An exposed strand poses a mixed chemical problem: its backbone offers hydrogen bonds, while its side chains set greasy leucines among histidines and charged groups. Here such a strand, flanked by helices and loops, belongs to a CYTH domain-containing protein from Corynebacterium kutscheri, the target of a 66-residue minibinder.

Target sequence: MDTNMQNQITTAVEHEIKLTVTKDTVIPDLTEISYCTQQLEPTIHHLSAHYYDTADLSLTRAKITLRKRTGGKDDGWHIKLPHKLNRLELHHRIINGEKDIPATLLKQVDHITKGAKLLAIAQINNERHETLLADANGDILAEFCDDHVTASCFLPHGSDSTWREWELETTNTALKQDIAVQLLDSATKILTQTGAQPAQSPSKLLRALGDSYQYVISQQNN

Starting binder: MVKFTKKQREQLEFAAELVEMFITVGEDLTVINTNPEGIRVIINIRPDGDYDLYLYDEKGKEYKIH

All structures and outcomes here come from computation, not measurement. Each step makes one change to the parent, the best binder so far.

## Step 1: D28Y

Binder loop residue D28 grazes target H92 and R93. Does D to Y at position 28 improve binding?

Yes, predicted binding goes up, and this variant becomes the parent. Y28 grazes the same pair, so contacts leave the gain unexplained.

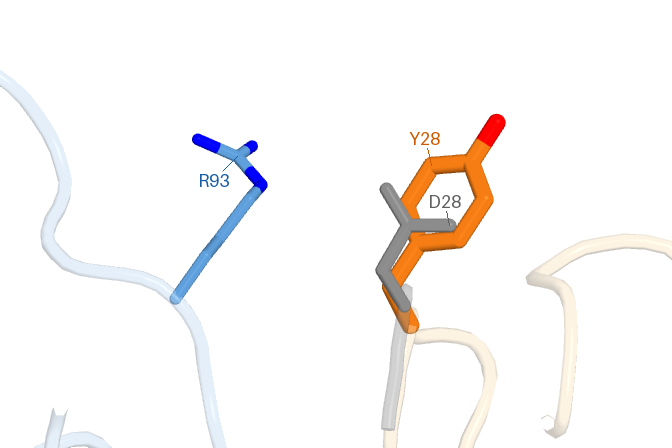
D28Y beside target R93, with the old side chain gray, the new orange and the target blue. Each close-up shows one of several predicted models, with close polar atoms joined by dashes; a bond that most other predictions lack is treated as absent in the text.

## Step 2: V41T

V41, in the binder's second strand, has no lasting target contact. What happens to binding with V to T at position 41?

It is predicted to rise, and T41 joins Y28 in the parent. T41 also lacks steady contact, suggesting an indirect effect. Binder Q11 and N33 gain hydrogen bonds to target N86, and binder F14 meets target K84, while a salt bridge to K84 and a hydrogen bond to target R87 disappear.

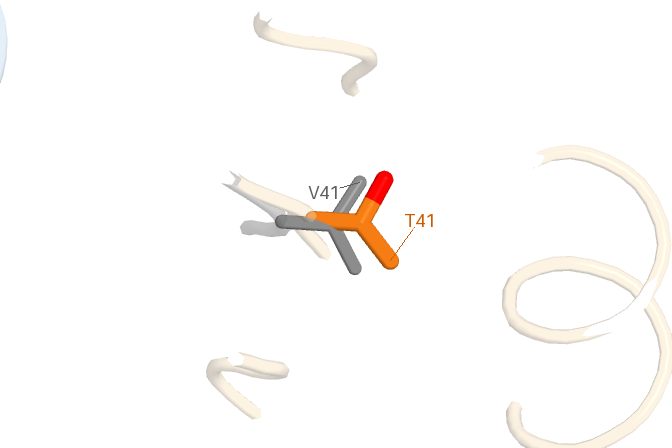
V41T, with no target residue close enough to draw.

## Step 3: L18A

Binder helix residue L18 rests against target L88. True or false: L to A at position 18 favors binding.

False; predicted binding is essentially unaffected, and the parent stays. Alanine loses the contact, which therefore seems dispensable.

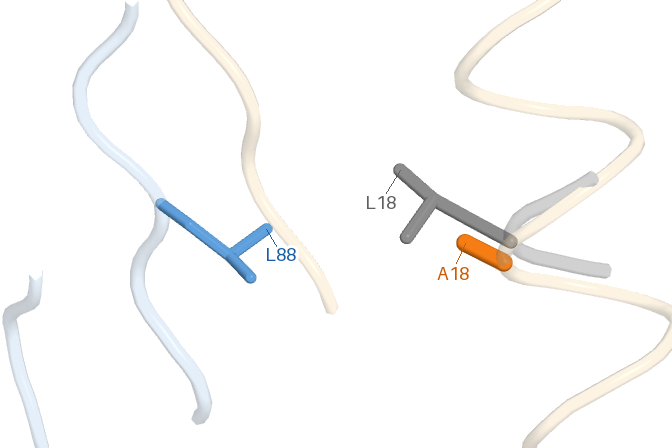
L18A beside target L88.

## Step 4: R40N

R40, in the binder's second strand, makes no stable target contact. Does R to N at position 40 strengthen or weaken the complex?

It greatly weakens the modelled complex, so R40 stays. N40 brushes target N86 and K176, and the binder shifts, losing its Q11 hydrogen bond and some F14 and L29 packing. Arginine may indirectly support the binder's shape or placement.

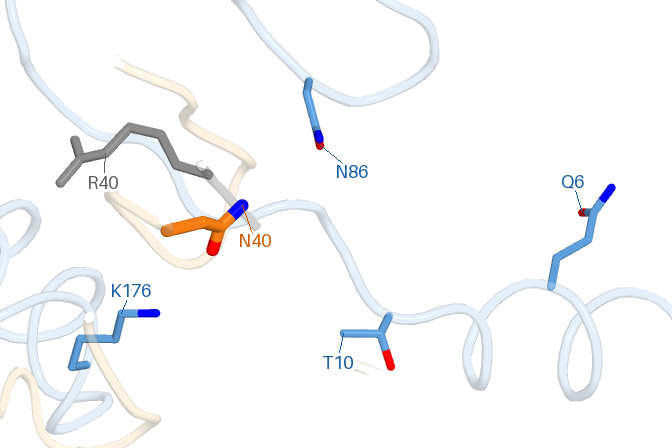
R40N with target Q6, T10, N86 and K176.

## Step 5: T34E

T34, in the binder's first strand, pairs its backbone with target R87. Does binding rise after T to E at position 34?

No, the prediction stays flat, and T34 remains. Glutamate keeps the hydrogen bond, presumably because it needs only backbone atoms.

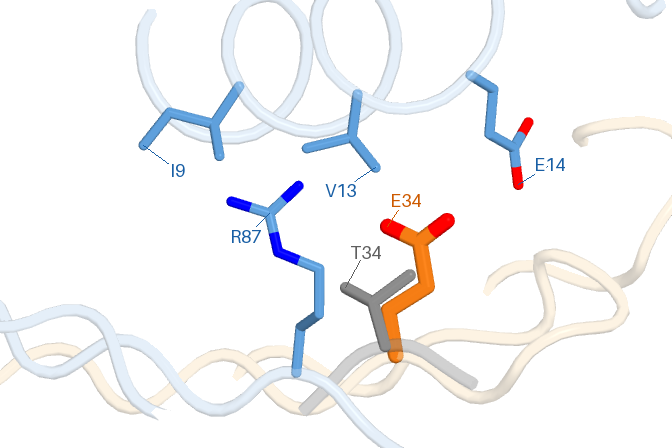
T34E with target I9, V13, E14 and R87.

## Step 6: L29A

Binder strand residue L29 nestles against target H92 and T104. Does L to A at position 29 improve binding?

No, it is predicted to bind worse, so L29 stays. A29 retains only H92, and binder V31 loses its packing against target L90. Leucine's nonpolar bulk probably helps seat this end of the strand.

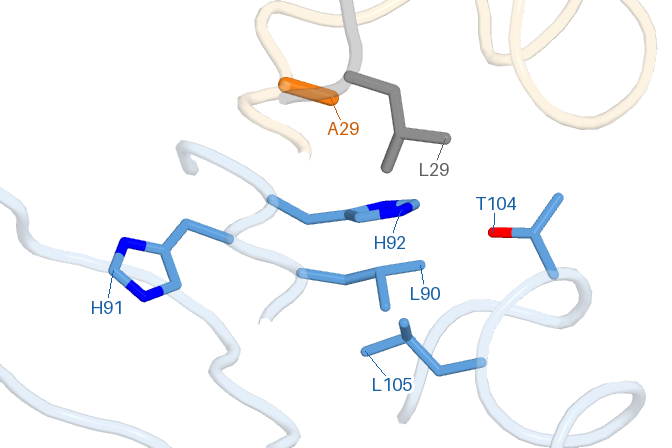
L29A with target L90, H91, H92, T104 and L105.

## Step 7: K59L

Binder loop residue K59 skims target L175, K176 and D178. What happens to binding with K to L at position 59?

It is expected to stay put, and the parent stands. Leucine only brushes target N172, L175 and K176, probably burying too little surface to matter.

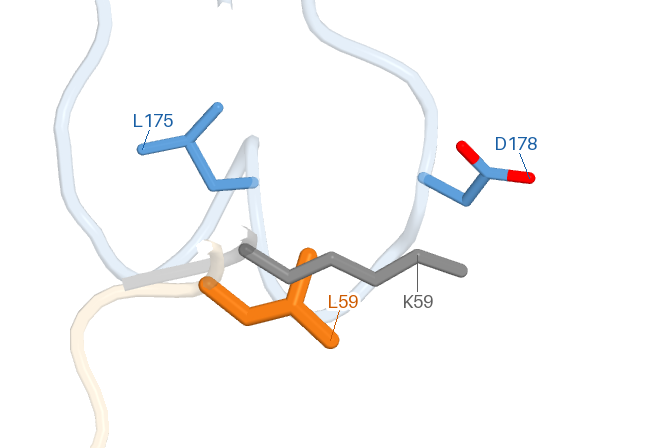
K59L near target L175 and D178.

## Step 8: T30H

Binder strand residue T30 shares a backbone hydrogen bond with target H91. True or false: T to H at position 30 favors binding.

False; computed binding hardly moves, and T30 remains. Histidine preserves the bond, again suggesting that strand pairing tolerates different side chains.

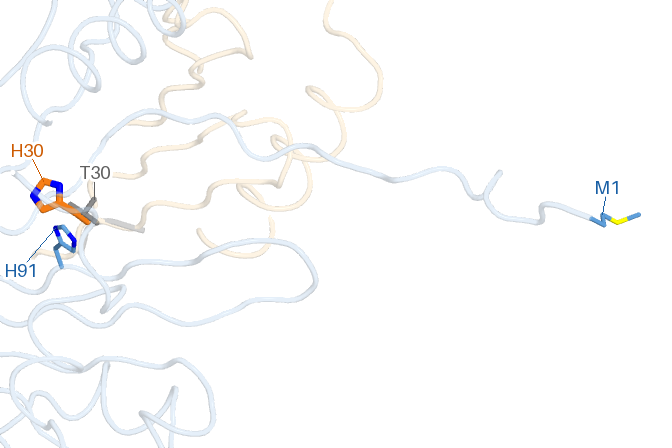
T30H with target M1 and H91.

## Step 9: E27Y

Binder loop residue E27 lies against target H92 and hydrogen-bonds to it and target T104. Does E to Y at position 27 strengthen or weaken the complex?

Neither, by prediction, so E27 stays. Tyrosine keeps the packing but loses both bonds. New contacts, including a backbone bond between binder Y28 and target R93, may compensate.

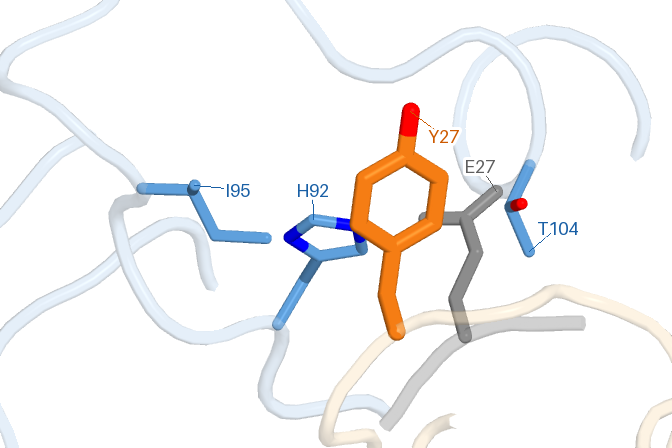
E27Y with target H92, I95 and T104.

## Step 10: L29Q

The parent's L29 contacts target H92 and T104. Does binding rise after L to Q at position 29?

No, predicted binding falls, and leucine is kept. The binder shifts, with Q29 hydrogen-bonding to the backbones of target D75 and H91 and lying against target H91 and R93. Like alanine, polar glutamine seems unable to replace leucine's hydrophobic fit.

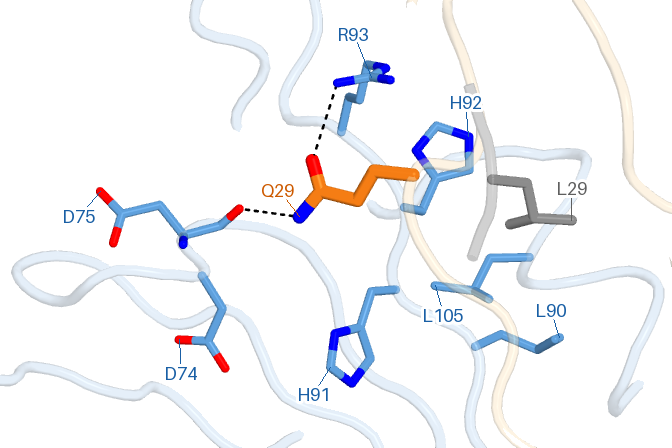
L29Q amid target residues including D75, H91, H92 and R93.

## Step 11: F22I

Binder helix residue F22 presses on target L90 and Q108. Does F to I at position 22 improve binding?

No, modelled binding is worse, so F22 stays. Isoleucine holds neither contact; its shorter, branched side chain probably cannot bridge the gap, and it offers no polar interaction instead.

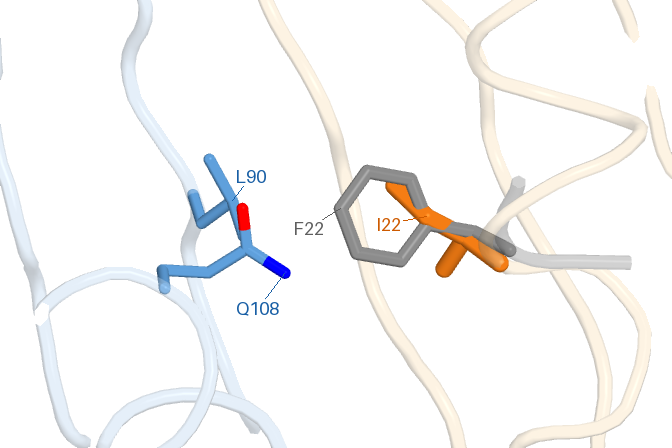
F22I beside target L90 and Q108.

## Step 12: F22N

The parent's F22 still sets its ring against target L90 and Q108. What happens to binding with F to N at position 22?

It is predicted to hold steady, and the parent is unchanged. N22 hydrogen-bonds to target Q108, while binder L29 picks up target L90. Together these may substitute for the ring.

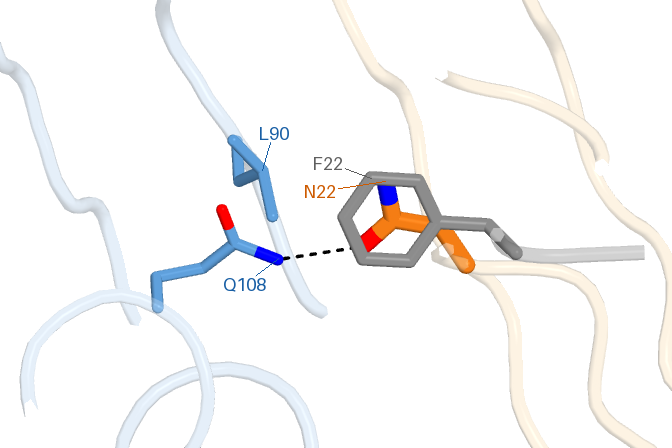
F22N beside target L90 and Q108.

## Step 13: E37Y

Binder loop residue E37 has no regular partner on the target. True or false: E to Y at position 37 favors binding.

False; predicted binding is much the same, and E37 remains. Tyrosine just reaches target Q8 and A12, probably too lightly to help.

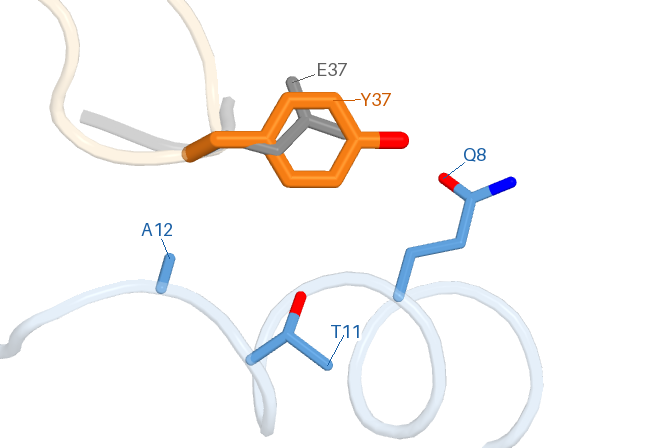
E37Y near target Q8, T11 and A12.

## Step 14: E37A

With binder E37 making no lasting target contact, does E to A at position 37 strengthen or weaken the complex?

It does neither in the model, so the parent stands. Alanine finds no partner either, suggesting that size and charge matter little here.

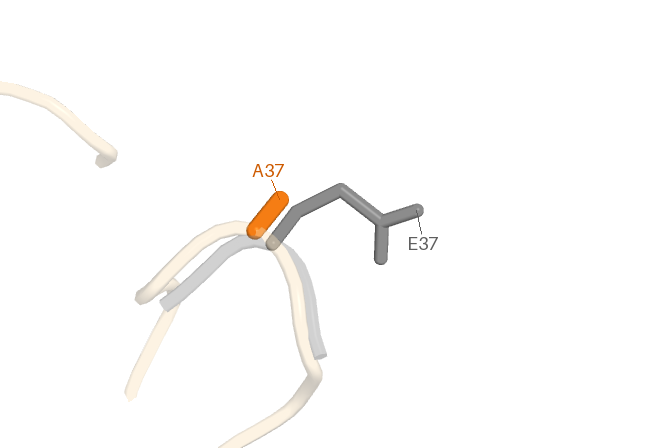
E37A, with no target residue near enough to show.

## Step 15: K59Y

Binder K59 lightly touches target L175, K176 and D178. Does binding rise after K to Y at position 59?

No, computed binding stays flat, and K59 remains. Y59 forms a backbone hydrogen bond with target K176, which apparently adds little at this edge of the interface.

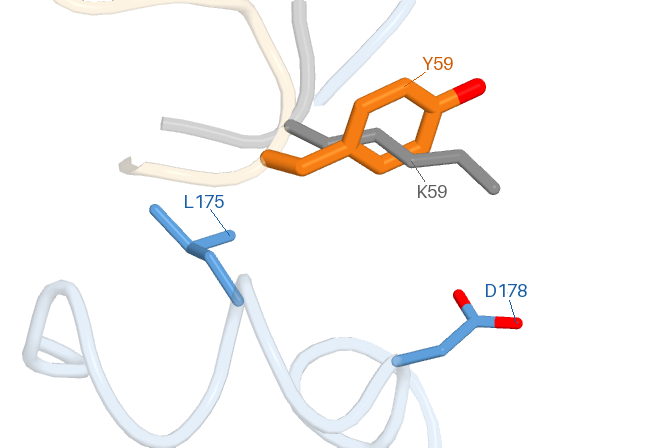
K59Y near target L175 and D178.

## Step 16: Y28W

In the current parent, Y28 leans on target R93. Does Y to W at position 28 improve binding?

No, predicted binding stays about the same, so Y28 is kept. Tryptophan retains the packing and adds a backbone bond to R93. Either ring may offer the arginine enough flat surface.

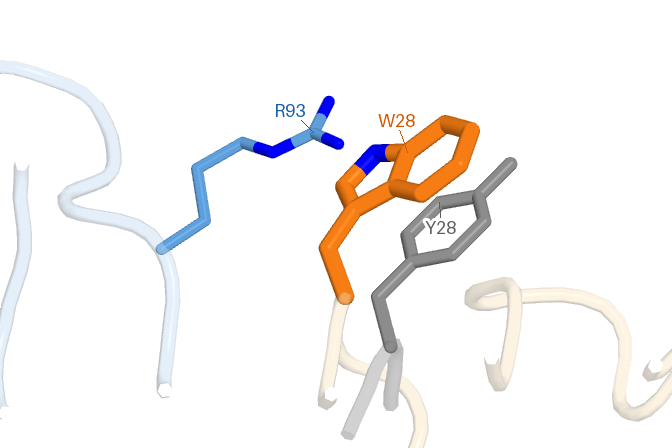
Y28W beside target R93.

## Step 17: N35L

Binder strand residue N35 grazes target N86. What happens to binding with N to L at position 35?

It is expected to stay level, and N35 remains. Leucine settles against N86, but binder F14 and L18 lose contact with target K84 and L88, respectively. Gains and losses may cancel.

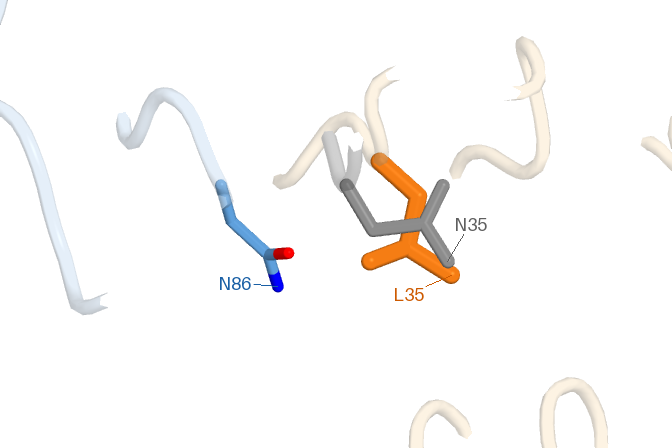
N35L beside target N86.

## Step 18: V25I

Binder loop residue V25 just reaches target T104. True or false: V to I at position 25 favors binding.

False; modelled binding is about equal, and V25 stays. Isoleucine sits more snugly against T104 while binder L29 loses that contact, perhaps an even trade.

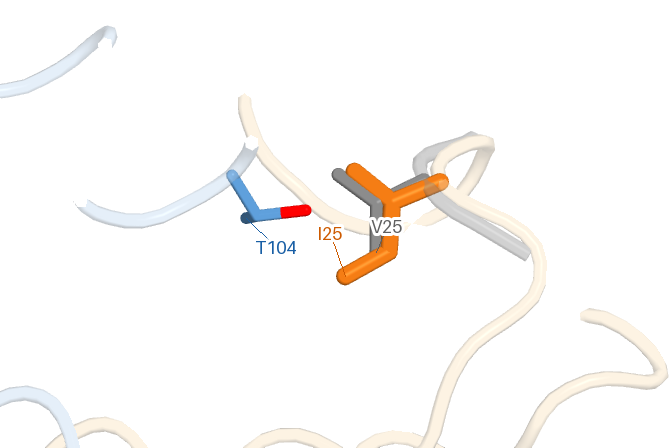
V25I beside target T104.

## What this target wants

The best design carries D to Y at position 28 and V to T at position 41. It is predicted to bind far better than the start, with a confidently modelled interface.

Final binder: MVKFTKKQREQLEFAAELVEMFITVGEYLTVINTNPEGIRTIINIRPDGDYDLYLYDEKGKEYKIH

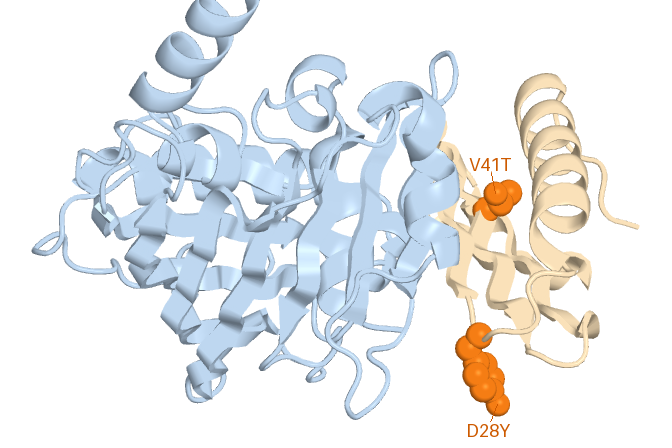
The final complex, with the target pale blue, the binder pale orange and its changed side chains, Y28 and T41, as orange spheres.

The predictions favor a binder that pairs with the target's strand, joining the backbones of binder T30, I32 and T34 to target H91, E89 and R87. Around this pairing, binder V31 and F22 cover target L90, while binder Q11, F14 and N33 gather at target N86.

Among binder side chains, they favor leucine's nonpolar bulk at 29, an aromatic ring at 28, and a residue at 22 that engages target Q108 by packing or hydrogen bonding. They also favor arginine at 40 and threonine at 41, although neither steadily touches the target.

The changes they warn against are alanine or glutamine at 29, isoleucine at 22 and especially asparagine at 40. The substitutions tried at 18, 25, 27, 30, 34, 35, 37 and 59 are tolerated without benefit, so an added contact alone need not improve predicted binding.